# Side-chain replacements in a minibinder against LolA

The target is the outer membrane lipoprotein carrier protein LolA from Cetobacterium, and the binder is a 72-residue minibinder. All structures and changes in binding described here are computed, not measured.

Target sequence: MIKKIAMFLLIGTSIFASPNRISDIKDIYSTVKETVYLNGEKKVKEYKIEYISPDYLRKEVISPNVNKGEIFQYENEKSLVYIPLFDEVSENNGEDVSNFLSIIKDLKNKDQNDKNFKDNYYLQKVKELKYKDTYRIKIKEYKKVDGYLLPIKMEIFESESKVADLDLKDTKVNSDLKRKELKK

Starting design: MVEKVIIYLKSMRDNGIKPGQVVVAKIQLAKLANNDPRVNEDQREFLREKIKTEFTVEIIQELIDVLEGVLS

Predicted complex (target, then binder):
């Protein structure tokens, strides 16, 4: 919606820039608290997420302690898992990691190509995201992080059932993250 | 090795079953079925059969019970 590039080209030394758009994000670091709802119980998990455009996502488990240090990583169309308990790297189907990457790609695509999304997101009027008709994500809170507007609290529904809460903490945008190699 | 697989299966049962964890668990179960001398023929056949199935809490508990039997 607001593209001020043409205006700034006319000025030459203009000090005003377009809003920082999520489609321009190069990397994201965050610590995520996920509350999972299963059979009337709550299970709390914490993990680090590192995204690097266009196709790198790394999830490292912080808690629970039995899973601490497990790494789920997607890069170059491969999904790798490291489980410290077995001290082994395995190739997997990447559903846990590739779903997050797909959501990020969908948001970036909508920011570039969906006028209704562009008109409403930066005004914080987007309250819900839909993904693959299966998942509905309710945005509960936005925060401006390093100049970028991000959802930091979300509820996730599968069909009509709430399956998770996500709380993003210690989030950084464009902090020059480096891709990590997960050796077999 | 059997002990570590039991620990991992219990974490999946108690904390939720994730697809990436199932892949890892099946790899480790196959290694036990193929290579662990403590696994008898009935247990080996059971492990090989269950590796081919979708993992539910019930299936994971059956696997735990069989593996605990390997240790006893």
């Amino acid at each position: 919606m607001i593209k001020k590039i043409a205006m700034f080209l006319l000025i030459g030394t203009s000090i005003f820039a377009s809003p920082n758009r999520i489609s321009d994000i190069k990397d994201i670091y965050s610590t995520v608290k996920e509350t999972v709802y299963l059979n009337g119980e709550k299970k709390v998990k914490e993990y680090k997420i590192e995204y690097i455009s266009p196709d790198y996502l790394r999830k490292e488990v912080i808690s629970p302690n039995v899973n601490k240090g497990e790494i789920f990583q997607y890069e170059n169309e491969k999904s790798l898992v490291y489980i410290p308990l077995f001290d082994e790297v395995s190739e997997n189907n990447g559903e846990d990691v590739s779903n997050f990457l797909s959501i990020i790609k969908d948001l970036k695509n909508k920011d570039q190509n969906d006028k209704n999304f562009k008109d409403n997101y930066y005004l914080q009027k987007v309250k819900e995201l839909k993904y693959k008709d299966t998942y509905r994500i309710k945005i509960k809170e936005y925060k401006k992080v390093d100049g970028y507007l991000l959802p930091i609290k979300m509820e996730i529904f599968e069909s009509e059932s709430k399956v998770a809460d996500l709380d993003l903490k210690d989030t950084k945008v464009n902090s020059d993250l480096k891709r990590k190699e997960l050796k077999k | 090795m059997v002990e570590k697989v039991i620990i991992y299966l219990k974490s999946m049962r108690d904390n939720g079953i994730k697809p990436g964890q199932v892949v890892v668990a099946k790899i480790q179960l196959a290694k036990l079925a193929n290579n662990d001398p403590r696994v008898n023929e009935d247990q080996r056949e059971f492990l090989r059969e269950k590796i081919k199935t979708e993992f539910t809490v019930e299936i994971i508990q059956e696997l735990i019970d069989v593996l605990e039997g390997v240790l006893s």

The starting design meets the target with two helices. On helix 1, Lys4, Val5, Ile7 and Tyr8 cover a hydrophobic patch formed by target Ile83, Leu85 and Phe86, while Ser11 rests against target Val66. On helix 2, Gln21 and Val24 lie against strands carrying target Phe72, Val81 and Ile83, and Gln28 and Lys31 make polar contacts with target Glu88. Each step alters the template, meaning the best binder so far.

Step 1. Following K31G, the complex shows essentially unchanged predicted binding. Glycine removes the salt bridge from helix 2 to target Glu88, and binder Gln28 also loses its hydrogen bond there. New hydrogen bonds from binder Tyr8 and Ser11 to target Glu70 and Asn67, respectively, may compensate. The template stays.

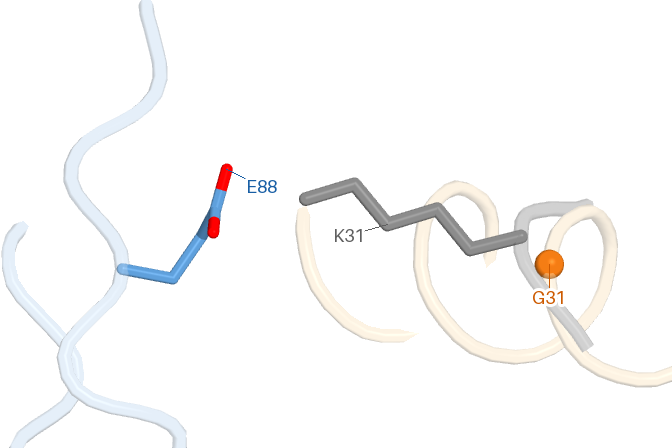
K31G beside target Glu88, with the old side chain in gray, the new one in orange and target residues in blue. Throughout, dashed lines are the polar contacts of just the one model drawn; the text goes by what most predictions agree on, which may be fewer bonds.

Step 2. When S11A/V23N/I27Y is introduced into the template, modelled binding holds steady. Binder Ala11 still touches target Val66. On helix 2, Asn23 exchanges packing on target Asn92 for a hydrogen bond to the backbone of target Glu91, and the larger Tyr27 leans on target Glu88. These contacts bring no net gain, and the replacements are not kept.

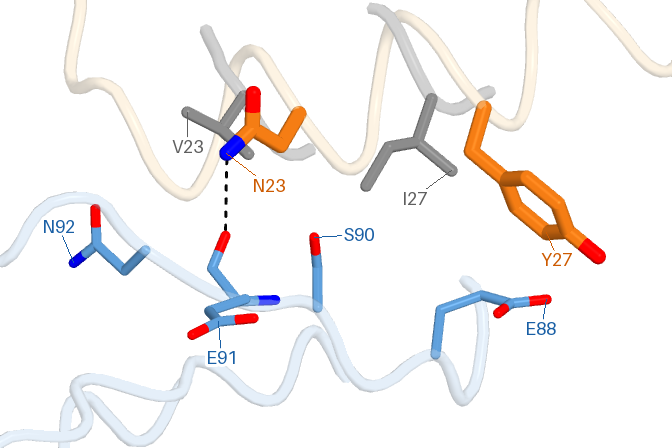
V23N and I27Y with target Glu88, Ser90, Glu91 and Asn92.

Step 3. The complex bearing K31L is predicted to be looser than the template's. Leucine cannot form a salt bridge with target Glu88, but neither could the tolerated glycine. A bulky hydrophobic group may be unwelcome beside that carboxylate, though no reliable pose is available to check this. Lys31 stays in the binder.

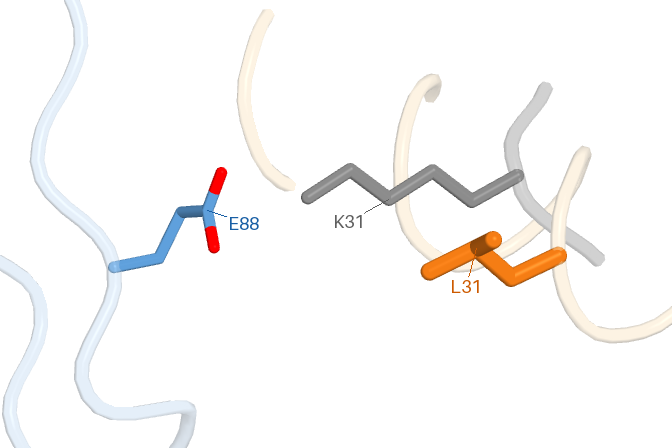
K31L beside target Glu88.

Step 4. The predicted effect of Y8F/S11Q/Q28Y is a large drop in binding. The binder loses a hydroxyl at the hydrophobic patch and gains bulk beside target Val66 and Phe86. Crowding is plausible, but the binder cannot be placed with confidence and no single replacement can be blamed. All three are discarded.

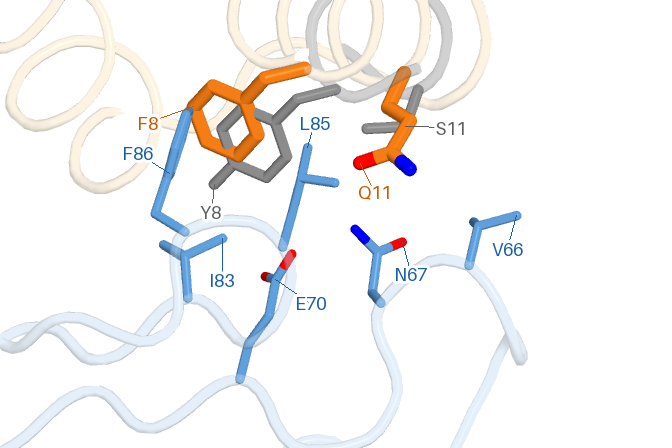
Y8F and S11Q among target Val66, Asn67, Glu70, Ile83, Leu85 and Phe86.

Step 5. Following N15E/V23Q/Q28Y, computed binding is about the same. Binder Glu15 keeps the backbone hydrogen bond to target Lys45 and reaches target Pro64, while binder Gln23 hydrogen bonds to target Asn93. Binder Tyr28 preserves glutamine's contacts with target Phe86 and Glu88. Even with a new salt bridge from binder Lys18 to target Glu34, the variant does not displace the template.

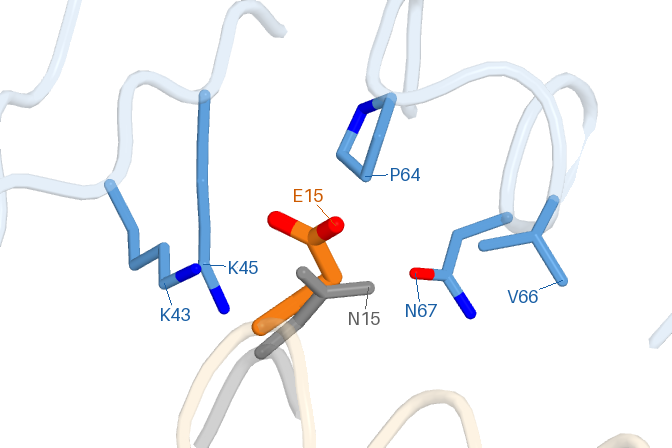
N15E with target Lys43, Lys45, Pro64, Val66 and Asn67.

Step 6. When D14K is introduced, predicted binding holds steady. This helix 1 position loses its backbone hydrogen bond to target Lys43 and now only grazes that residue. Tolerance of a charge reversal suggests that the position contributes little. The template is unchanged.

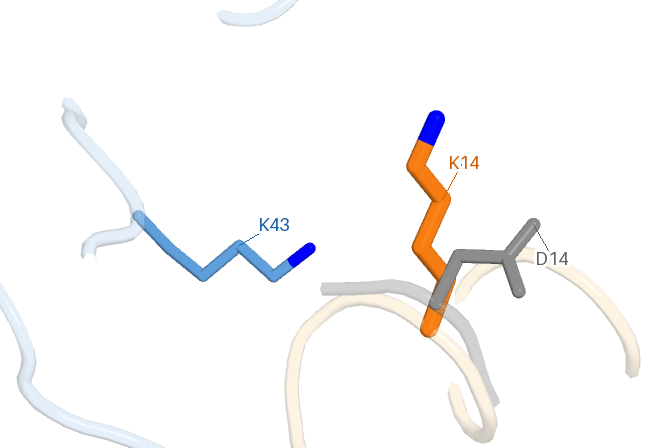
D14K beside target Lys43.

Step 7. With Q28Y alone, the complex is expected to be looser. Binder Gln28 touched target Phe86 and hydrogen bonded to target Glu88, whereas the tyrosine variant has no dependable pose. The ring may be awkward here, but it was accommodated in step 5, so its effect seems to depend on the accompanying replacements. It is not kept.

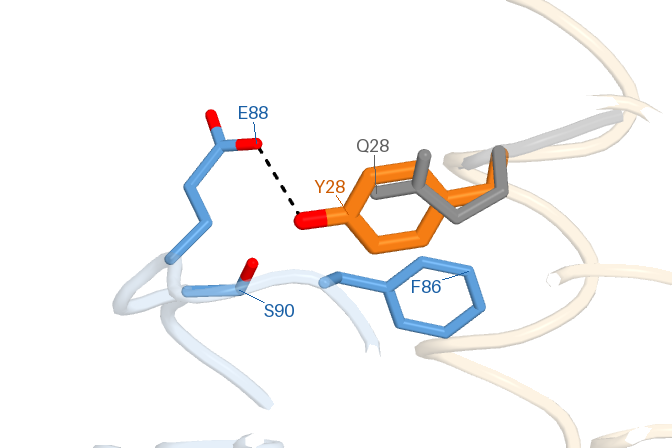
Q28Y with target Phe86, Glu88 and Ser90.

Step 8. The modelled effect of K4W/Q28T/K31N is much weaker binding, with no trustworthy placement of the binder. A large indole replaces the flexible lysine beside target Leu85 and Phe86, and both polar partners of target Glu88 are shortened. Either could be costly, and the set is dropped.

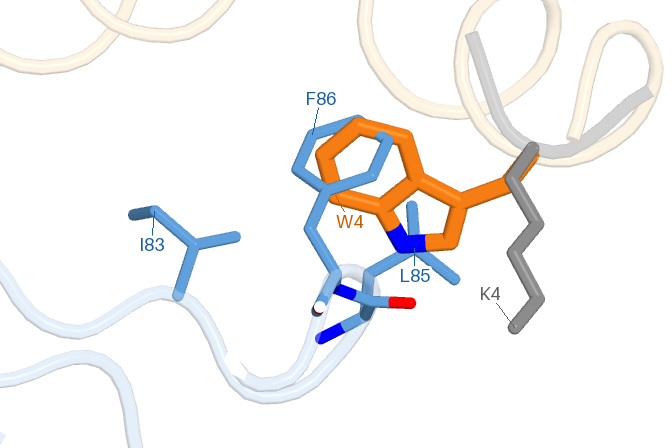
K4W, with the variant laid onto the earlier design's pose, beside target Ile83, Leu85 and Phe86.

Step 9. Following G20L, the complex shows improved predicted binding. Gly20 on binder helix 2 only skimmed the target, whereas leucine settles against target Phe72, Ser79, Val81, Asn92 and Val97. Burial of this partly hydrophobic surface probably explains the gain. This variant becomes the template.

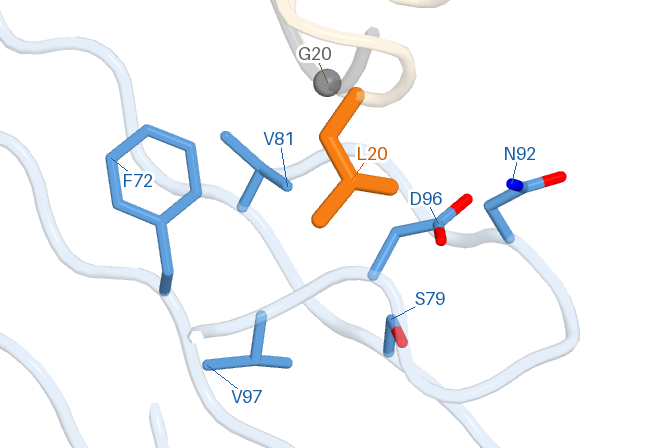
G20L among target Phe72, Ser79, Val81, Asn92, Asp96 and Val97.

Step 10. When S11T is introduced into the new template, computed binding declines sharply. Serine sat against target Val66, but threonine hardly touches it or target Asn67. Binder Asn15 also loses its backbone hydrogen bond to target Lys45, and binder Leu20 leaves target Val81. The branched side chain may fit poorly where helix 1 approaches the target, shifting the binder. Serine stays.

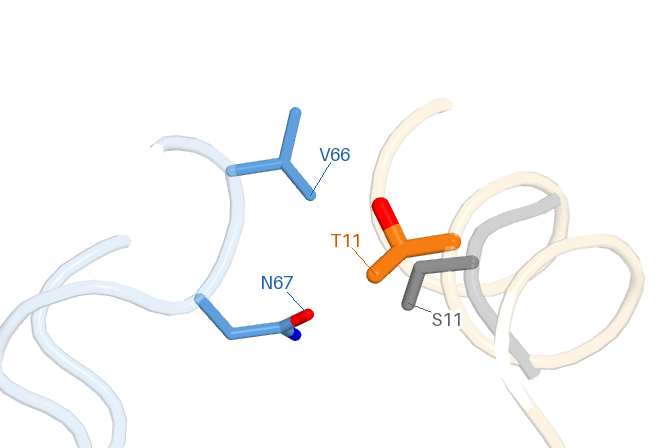
S11T beside target Val66 and Asn67.

Step 11. The complex bearing N15Y is predicted to be tighter. Asparagine offered a backbone hydrogen bond to target Lys45; tyrosine instead lies against target Lys43, Lys45 and Pro64. An aromatic ring suits proline and the hydrocarbon stems of lysines, which likely helps seat helix 1. Binder Leu20 meanwhile trades target Asn92 for Glu95. N15Y joins G20L in the template.

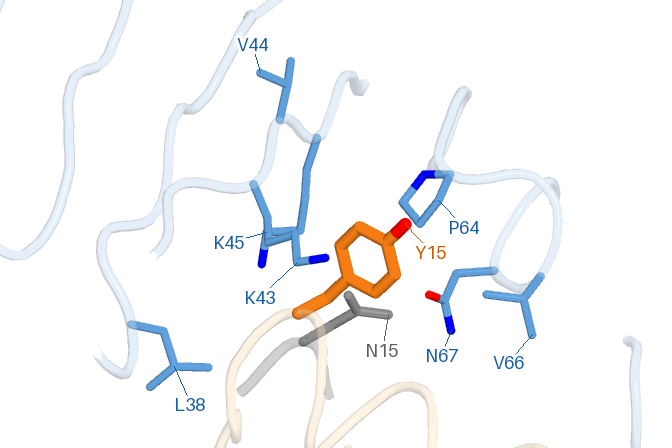
N15Y with target Lys43, Lys45, Pro64 and nearby residues.

Step 12. The computed effect of K4L/P19T/K31N is a large loss of binding. Binder Leu4 touches target Leu85 but no longer Phe86, binder Asn31 forfeits the salt bridge to target Glu88, and binder position 19 remains peripheral. New contacts, including binder Met1 on target Phe86, do not make up the difference. As in step 8, binder Lys4 and Lys31 change together, so their contributions cannot be separated. The template stays.

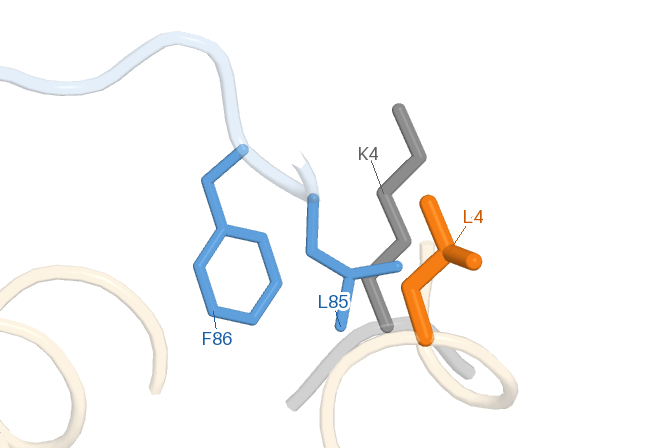
K4L beside target Leu85 and Phe86.

Step 13. Following S11D/L20S/Q21S, predicted binding is severely impaired. Binder Asp11 retains the hydrogen bond to target Asn67 that serine makes in this template, but leaves target Val66. Binder Ser20 swaps leucine's packing for hydrogen bonds to target Asn92 and Asp96, and binder Ser21 falls short of target Phe72. Uncovering that ring may hurt, as may the new charge on helix 1. None is carried forward.

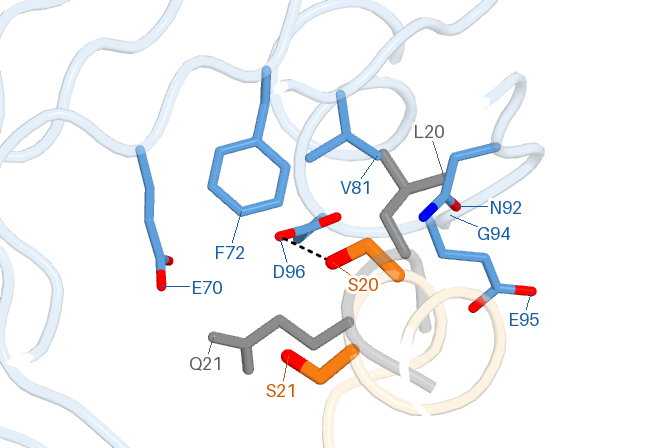
L20S and Q21S with target residues including Glu70, Phe72, Val81, Asn92 and Asp96.

Step 14. When L20G/Q28V/K31R is introduced, modelled binding improves. The restored binder Gly20 gives up leucine's packing but makes backbone hydrogen bonds to target Ser90 and Asp96, and binder Lys18 now lies on target Phe72. Binder Val28 keeps contact with target Phe86, while binder Arg31 maintains the salt bridge to target Glu88. Binder Met1 gains target Phe86, and binder Ile7 moves from target Leu85 to Val66. Since leucine beat glycine in step 9, the gain may reflect a reseating that depends on the other two replacements, neither of which is tested alone. This variant becomes the template.

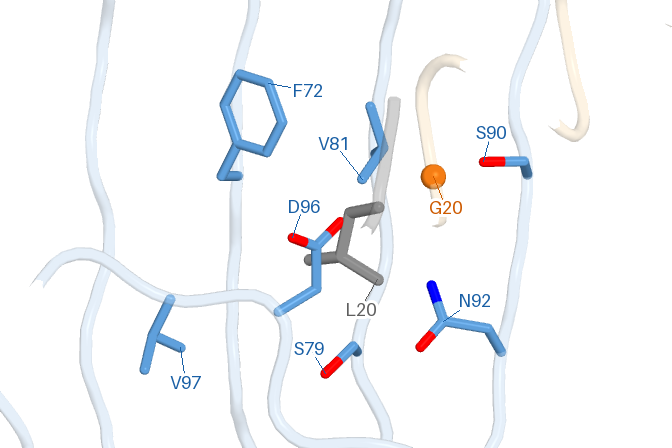
L20G with target Phe72, Ser79, Val81, Ser90, Asn92, Asp96 and Val97.

Step 15. The complex bearing I27L is expected to be about as tight as the template's. On helix 2, leucine rests on target Glu88, which isoleucine only brushed. Nonpolar contact with this charged residue apparently adds little, and the template stays.

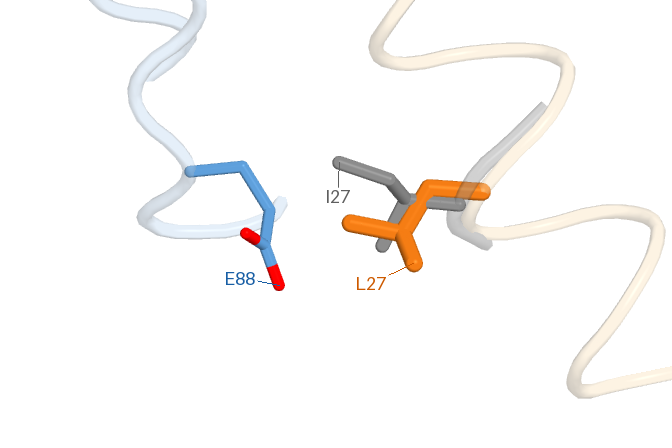
I27L beside target Glu88.

The best design overall comes from step 14 and differs from the start by N15Y/Q28V/K31R. It is predicted to bind far better than the start, with a confidently modelled interface.

Final design: MVEKVIIYLKSMRDYGIKPGQVVVAKIVLARLANNDPRVNEDQREFLREKIKTEFTVEIIQELIDVLEGVLS

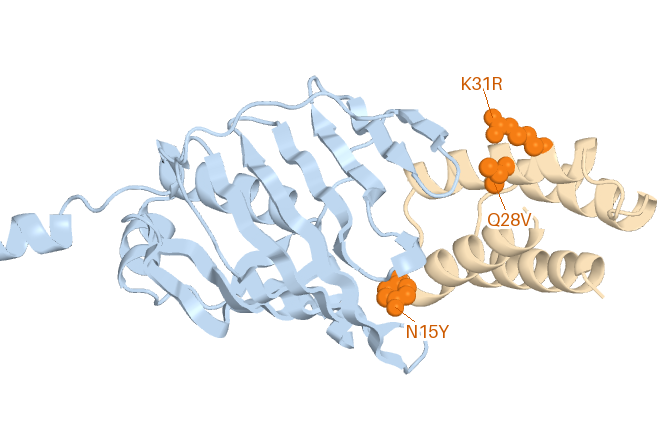
The whole final complex, with the target in pale blue, the binder in pale orange and side chains that differ from the start as orange spheres.

For this target, the predictions favor covering the Ile83, Leu85 and Phe86 patch, here with binder Met1, Lys4, Val5, Tyr8, Val24 and Val28. They also favor an aromatic ring at binder position 15, against target Lys43, Lys45 and Pro64, and a small, unbranched residue at binder position 11. Target Phe72 stays covered in every improved design. Binder position 20 depends on context: leucine helps alongside Gln28 and Lys31, while the best design combines glycine with Val28 and Arg31. A long, positive side chain at binder position 31 suits target Glu88, although glycine is tolerated.

On the binder, the predictions argue against threonine at 11, leucine at 31 and tyrosine introduced alone at 28. With less certainty about the cause, they also discourage replacing Lys4 while shortening Lys31, or placing serines at both 20 and 21, next to the target's Phe72.